# Fitting a minibinder to an AraC-type arabinose-binding domain

The site on this AraC-type arabinose-binding/dimerisation domain-containing protein from Actinomycetes poses a mixed chemical problem. Hydrophobic side chains lie beside strand edges and charged loops, so a binder must cover greasy surface without depriving polar groups of partners.

Target sequence: MLIRLDDPPAVANVGVGVHGTTGLRDVFELPDLWQLHLYGYAAELTVGDTTHAIRPGRVSLIPPGARVEYRYRGRSEHLYAHFSAPGRARRAAYP

The starting binder, 93 residues long: SFVFDENGKKYRRRKYIVRVKRKNGDEYREYVMYIIEEPDVYRVELENDEDYLEIITPRTMSKEDVIKMIPRVVFFLFFGEEDAEFEVEEVED

This is the structural model for those sequences.
């Protein structure tokens, strides 16, 4: 089965994020945005009841409303993008 | 098909071919994509002779959405492929 994919995501933010300097644990849950992370560090990511390894070069794609928990080992740097789902109007063509 | 982790736990795996094309239809990259159904996440592996990328996504995302989202998001947002098109085909694993 062939699927053509041609609608780009509507990007809200991109950048470099740094965690693990003021605390070693974060919990995130963004109600309206997708998160794409490219990790530059080793840590643990917990989703539901299951913990997964994070390592440099690994990626996560986190949909809106998903609750994720990080446990860092120290200064933790990653590239990130926050965006709206493909096929949606660009942030509803308003603010 | 199925794969086993280091503890002998069994997970369903499906295999896809991802073809990256220019807007004019010329294919310029091909990847194998595996989607592995692990607890609480899908683990997605994208690979070819030169590249390997491993992506974890919470299962609040449907598998159909993973197939649609992963190639576009990864290539567009991290690799800057702004005008590329993607064809995704499930194949025998």
């Amino acid at each position: 089965m062939l699927i053509r994919l041609d609608d780009p995501p509507a990007v809200a933010n991109v950048g470099v994020g740094v965690h693990g300097t003021t605390g070693l644990r974060d919990v995130f849950e963004l109600p309206d945005l997708w998160q794409l992370h490219l990790y530059g560090y080793a840590a643990e990511l917990t989703v539901g009841d299951t913990t997964h390894a994070i390592r440099p070069g690994r990626v996560s794609l986190i949909p809106p409303g998903a609750r994720v928990e990080y446990r860092y080992r120290g200064r933790s740097e990653h590239l990130y993008a926050h965006f709206s789902a493909p096929g949606r109007a660009r942030r509803a063509a308003y603010p | 098909s199925f794969v086993f982790d280091e503890n002998g736990k069994k997970y369903r795996r499906r295999k896809y071919i991802v073809r990256v094309k220019r807007k004019n239809g010329d294919e310029y990259r091909e990847y194998v994509m595996y989607i592995i159904e692990e607890p609480d996440v899908y683990r997605v592996e994208l690979e070819n002779d030169e590249d390997y990328l491993e992506i974890i996504t919470p299962r609040t995302m449907s598998k159909e959405d993973v197939i649609k989202m992963i190639p576009r998001v990864v290539f567009f947002l991290f690799f800057g492929e702004e005008d590329a098109e993607f064809e995704v085909e499930e194949v025998e694993d």

All structures here are computed, and the verdicts on binding derive from those models rather than from measurement. Every mutation is in the binder, and the target's residues are identified as such. Each mutant is built from and compared with the current lead, initially the starting binder.

## 1. E54V and E90D

Binder E54, on strand 5, forms a salt bridge with target R58 and pairs its backbone with target V59. E90, on strand 6, grazes target M1. What follows from E54V with E90D?

Prediction: The mutant comes out behind in the model and is dropped. V54 keeps the backbone pairing but offers target R58 no polar partner, while D90 remains peripheral. The missing polar contact is the likelier cause, though the mutations are not separated.

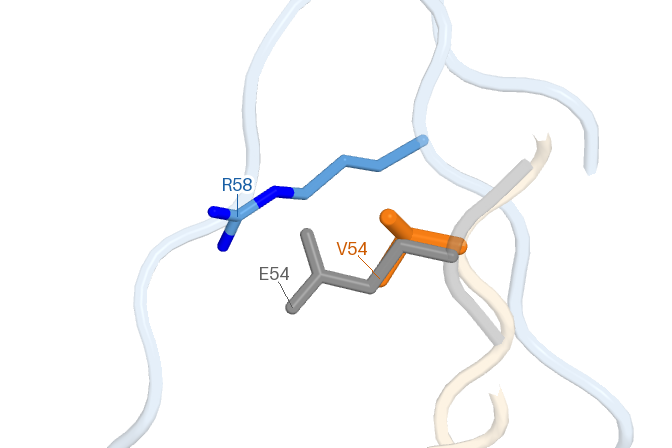
E54V beside target R58, with the old side chain gray, the new one orange and target residues blue, as in all the close-ups. Only one of the repeated predictions is pictured each time, with dashes for its possible hydrogen bonds; a bond that most other predictions lack is treated as absent in the text.

## 2. L53P and R72L

L53, on strand 5, rests against target V59. R72, on helix 1, touches target L5 and P9 and hydrogen-bonds to the target's D7 backbone. How does the complex respond to L53P and R72L?

Prediction: The pair is predicted to destabilize it greatly. P53 still meets target V59, and L72 adds target P86 but loses the hydrogen bond. Binder P39 and T57 also lose hydrogen bonds. Proline may distort the strand, or the lost donor at 72 may matter, or both.

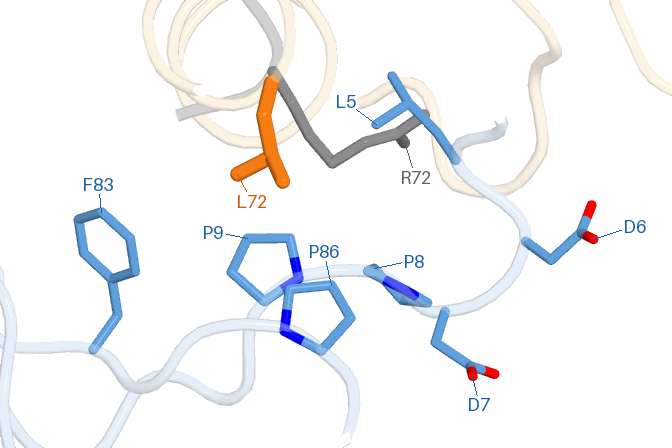
R72L with target L5, D7, P9, P86 and neighbors.

## 3. L53I and E54Q

Binder L53 touches target V59, and E54 pairs its charge with target R58. What if they become isoleucine and glutamine?

Prediction: The computed outcome is about the same, so the lead stays. I53 keeps its contact, and Q54 hydrogen-bonds to target R58. Set beside E54V, this suggests that a polar partner can suffice without a negative charge.

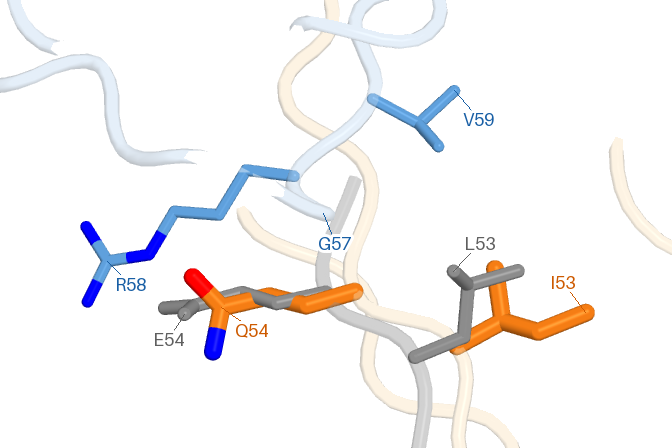
E54Q and L53I with target G57, R58 and V59.

## 4. K68R and F76A

On helix 1, K68 leans on target L5, and F76 covers target P8 and P9. How do K68R and F76A fare?

Prediction: The model shows little difference, and neither is kept. R68 still meets target L5, while A76 reaches only target P9. The ring at 76 seems dispensable in this combination.

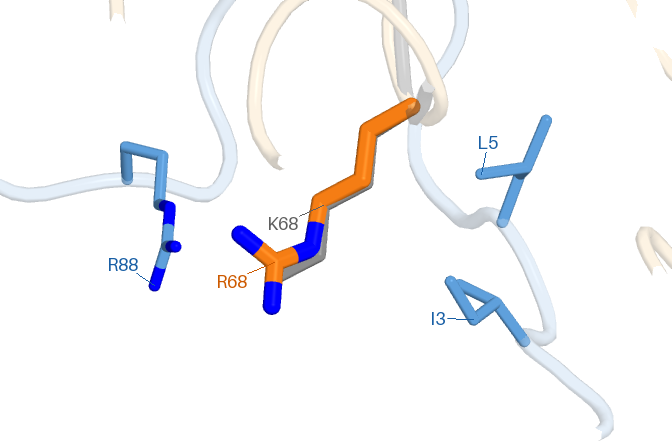
K68R with target I3, L5 and R88.

## 5. K21Q and D40E

K21, on strand 2, makes no lasting contact with the target. Loop residue D40 nestles against target V47, G48 and T50, hydrogen-bonding to the backbone of target D49 and T50 and to the T50 side chain. What do K21Q and D40E do?

Prediction: The predicted effect is strongly negative. Q21 remains out of contact. E40 touches target T50 but loses the hydrogen bonds and brings its charge near target D49. One extra methylene probably makes the side chain overshoot its partners.

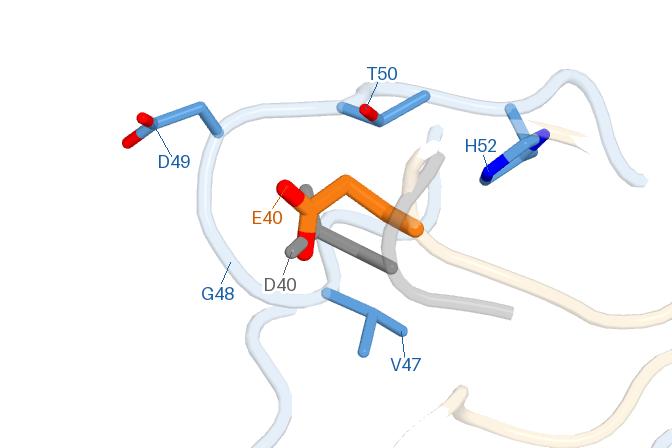
D40E with target V47, G48, D49, T50 and H52.

## 6. D40Y and E90D

Binder D40 hydrogen-bonds to the target loop at D49 and T50, while E90 skims target M1. What is expected of D40Y with E90D?

Prediction: This mutant is much less likely to bind, by the model. Y40 retains only contact with target T50, and D90 drifts from the target. Binder P39 loses target T50 and H52, and binder V41 loses target V47. The bulky ring plausibly pushes the binder's loop out of place.

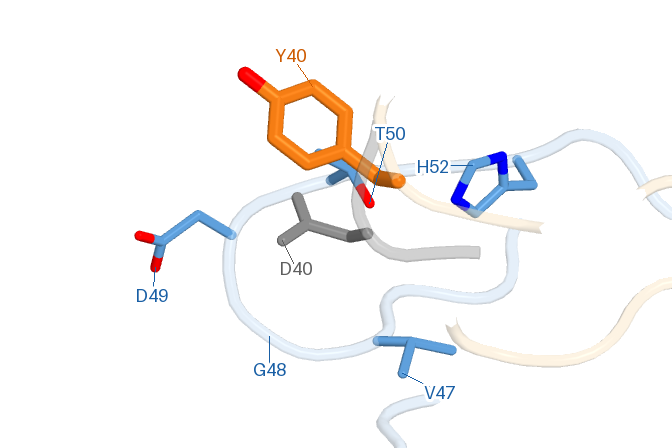
D40Y with target V47, G48, D49, T50 and H52.

## 7. E85Y and E90A

On strand 6, E85 forms a salt bridge with target R4, and E90 lies at the fringe near target M1. Where do E85Y and E90A leave the design?

Prediction: It is computed to be roughly level, and the lead is unchanged. Y85 only brushes target L5 and D6, while A90 gains a backbone hydrogen bond with target M1. Either the salt bridge contributes little or the new bond offsets its loss.

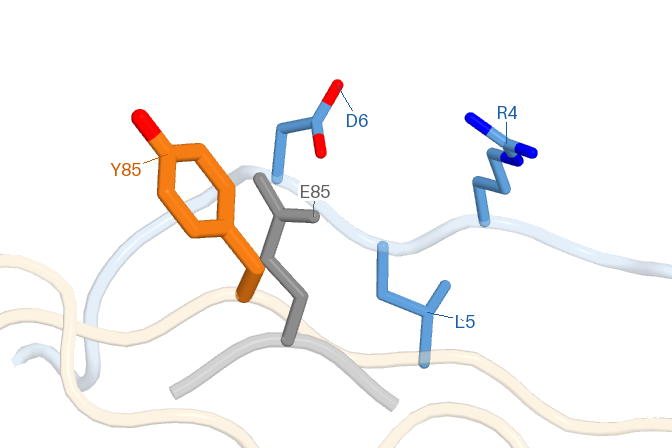
E85Y with target R4, L5 and D6.

## 8. E54D and I56L

On strand 5, E54 forms a salt bridge with target R58, and I56 pairs its backbone with target V59 and L61. What comes of E54D and I56L?

Prediction: The mutant comes out ahead in the prediction and becomes the current lead. D54 preserves the salt bridge, and L56 keeps the strand pairing while adding contact with target R58. The two may hold that arginine more snugly, but neither can be credited alone.

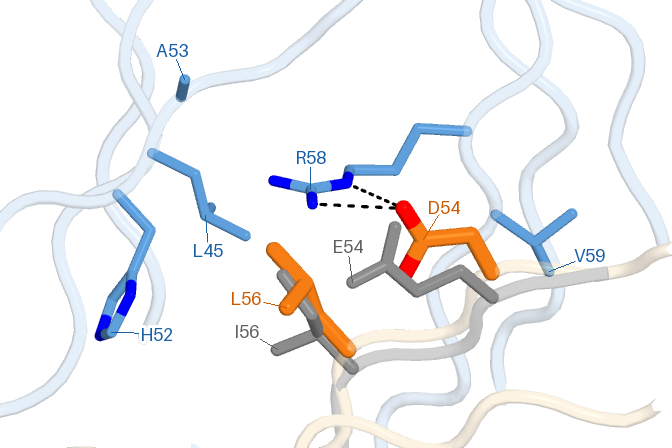
I56L and E54D with target L45, H52, A53, R58 and V59.

## 9. L77F and A84L

L77, on helix 1, sits against target L36 and F83. A84, on strand 6, shares a backbone hydrogen bond with target L5 in the current lead. What is the effect of L77F and A84L?

Prediction: The change is computed to be favorable, and both mutations join D54 and L56 in the lead. F77 keeps the old contacts and extends to target P9, V11 and A81. L84 loses the backbone bond and just grazes target L5, while binder K23 gains a salt bridge with target D6. Fuller coverage of the hydrophobic patch by F77 is a plausible, though unisolated, explanation.

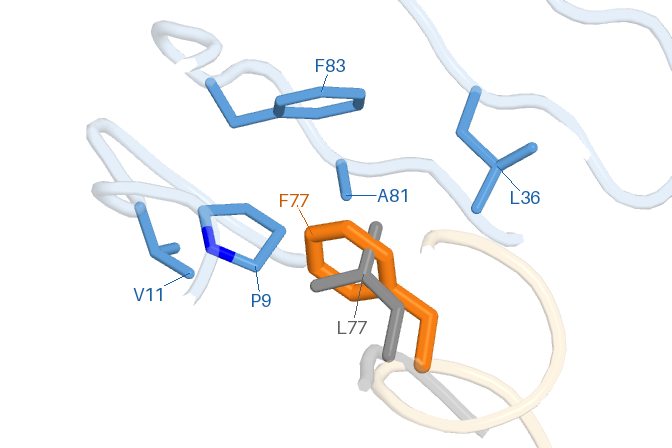
L77F with target P9, V11, L36, A81 and F83.

## 10. D40N and F76Y

Binder D40 hydrogen-bonds to target D49 and T50, and F76 now touches target P8, P9 and V11. How do D40N and F76Y compare?

Prediction: Modelled binding hardly moves, and the lead stands. N40 hydrogen-bonds to target D49, T50 and the V47 backbone, while Y76 keeps the two prolines. Asparagine is about the size of aspartate, so length and hydrogen bonding seem to matter more at 40 than charge.

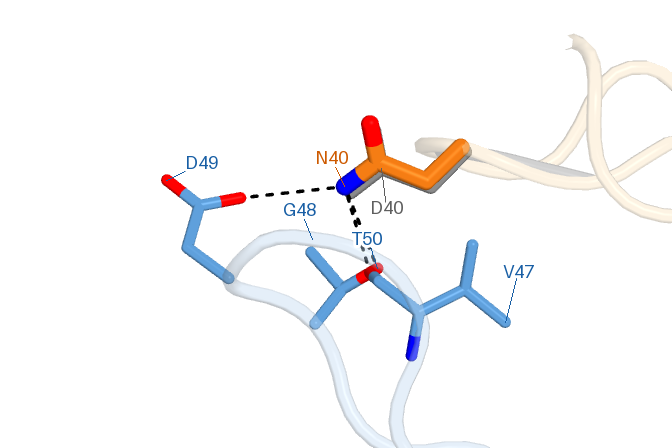
D40N with target V47, G48, D49 and T50.

## 11. I55V and T57V

On strand 5, I55 lies against target V59 and S60, and T57 hydrogen-bonds to the target's L61 backbone. What happens with valine at both positions?

Prediction: The predicted effect is neutral, and neither is adopted. V55 keeps both contacts. V57, lacking a hydroxyl, makes only glancing contact with target L61, so that hydrogen bond appears nonessential here.

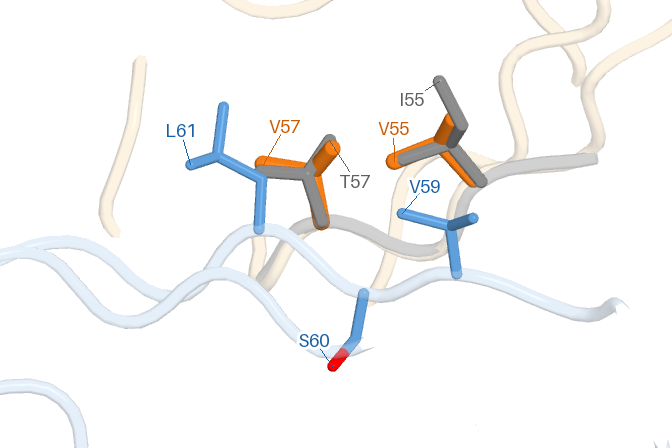
I55V and T57V with target V59, S60 and L61.

## 12. I55V and M61I

Binder I55 contacts target V59 and S60, and loop residue M61 touches target W34, L61 and P63. What does pairing I55V with M61I do?

Prediction: The mutant ties with the lead in the model and is set aside. V55 again holds its contacts, and I61 keeps target W34 and P63 but loses target L61. Both positions seem to accept a somewhat shorter hydrophobic side chain.

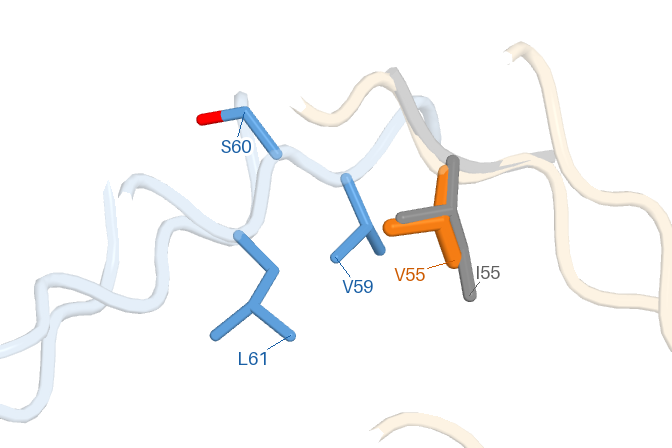
I55V with target V59, S60 and L61.

## 13. R43Q and R72K

R43, on strand 4, places its positive charge near target R58. R72 now touches target L5 and P86 and hydrogen-bonds to the target's D7 backbone. What results from R43Q and R72K?

Prediction: Computed binding is largely unaltered, so the lead remains. Q43 removes the potential repulsion without evident benefit. K72 contacts target L5, P8 and P9 and, unlike leucine, retains the hydrogen bond, which may explain why it is tolerated.

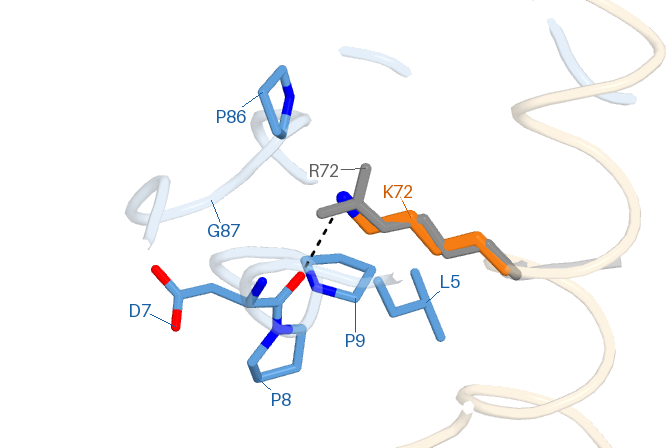
R72K with target L5, D7, P8, P9, P86 and G87.

## 14. K23I and F86L

Loop residue K23 forms a salt bridge with target D6, and F86, on strand 6, now pairs its backbone with target I3. How does the model judge K23I and F86L?

Prediction: It finds no clear gain or loss, and the lead is retained. I23 trades the salt bridge for contact with target R4. L86 keeps the pairing and touches target L5, whose backbone now bonds with binder D83. These exchanges may roughly cancel.

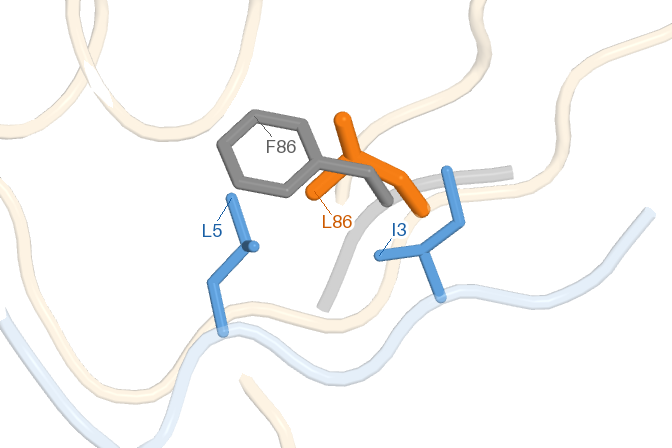
F86L with target I3 and L5.

## 15. V41I and D83N

V41, on strand 4, contacts target V47 and H52, while loop residue D83 has no consistent partner on the target. What do V41I and D83N bring?

Prediction: The two designs are predicted to be on a par, and the lead stays. I41 meets the same residues, and N83 remains uninvolved. The extra carbon at 41 apparently fits without adding a useful contact.

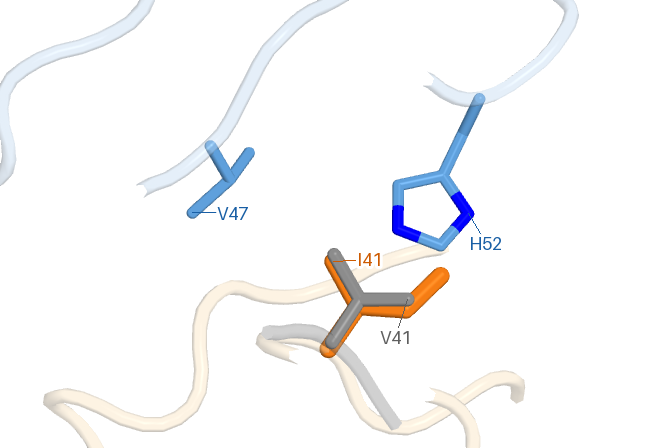
V41I with target V47 and H52.

## 16. I55G and L84Y

Binder I55 rests on target V59 and S60, and L84 lightly touches target L5. What is the outcome of I55G with L84Y?

Prediction: The pair is computed to be unfavorable and is not kept. G55 scarcely reaches target R58 and V59, and Y84 only skims target R4 and L5. Glycine probably costs both packing and strand stability, which valine would preserve, though Y84 may contribute.

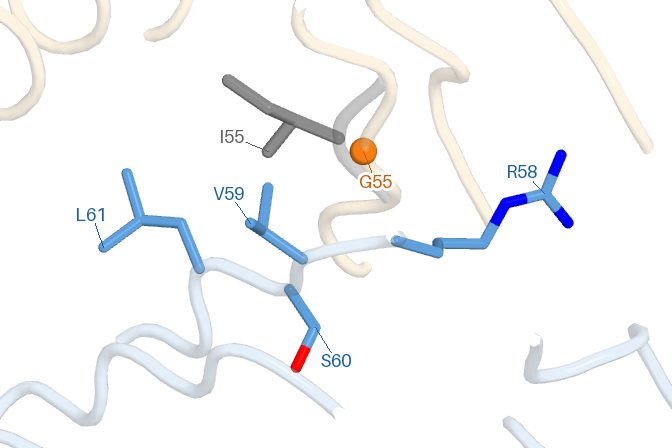
I55G with target R58, V59, S60 and L61.

## What this target wants

The best design is mutant 9, carrying E54D, I56L, L77F and A84L. It comes out ahead of the start in the prediction, with a confidently modelled interface.

Its sequence: SFVFDENGKKYRRRKYIVRVKRKNGDEYREYVMYIIEEPDVYRVELENDEDYLDILTPRTMSKEDVIKMIPRVVFFFFFGEEDLEFEVEEVED

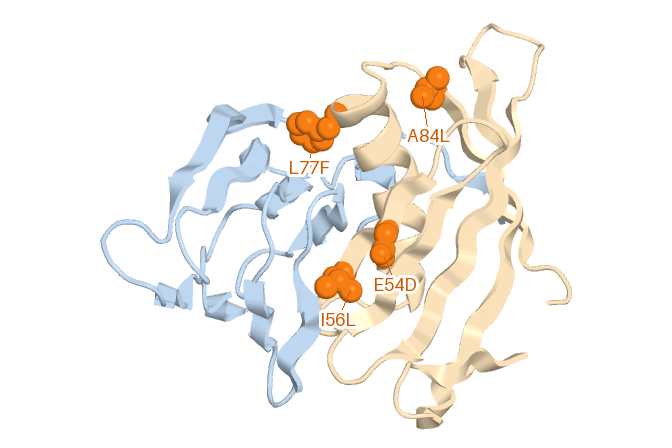
The whole final complex, with the target pale blue, the binder pale orange and side chains that differ from the start as orange spheres.

The predictions favor a binder whose strand 5 pairs with the target's V59 and L61 backbone, and whose strand 6 runs along the target's N-terminal strand. Binder position 54 suits a polar partner for target R58, with aspartate beside L56 the best combination tried. Position 55 suits isoleucine or valine.

Helix 1 supplies the hydrophobic face. Binder V73, F77 and F78 cover the patch around target L36 and F83, with phenylalanine at 77 reaching toward target V11. Arginine or lysine at 72 keeps a hydrogen bond to target D7. Binder position 40 appears especially demanding, calling for a short polar side chain, aspartate or asparagine, against target D49 and T50.

The predictions argue most strongly against glutamate or tyrosine at 40 and against proline at 53 combined with leucine at 72. Valine at 54 and glycine at 55 also look best avoided, although each is seen only alongside another mutation.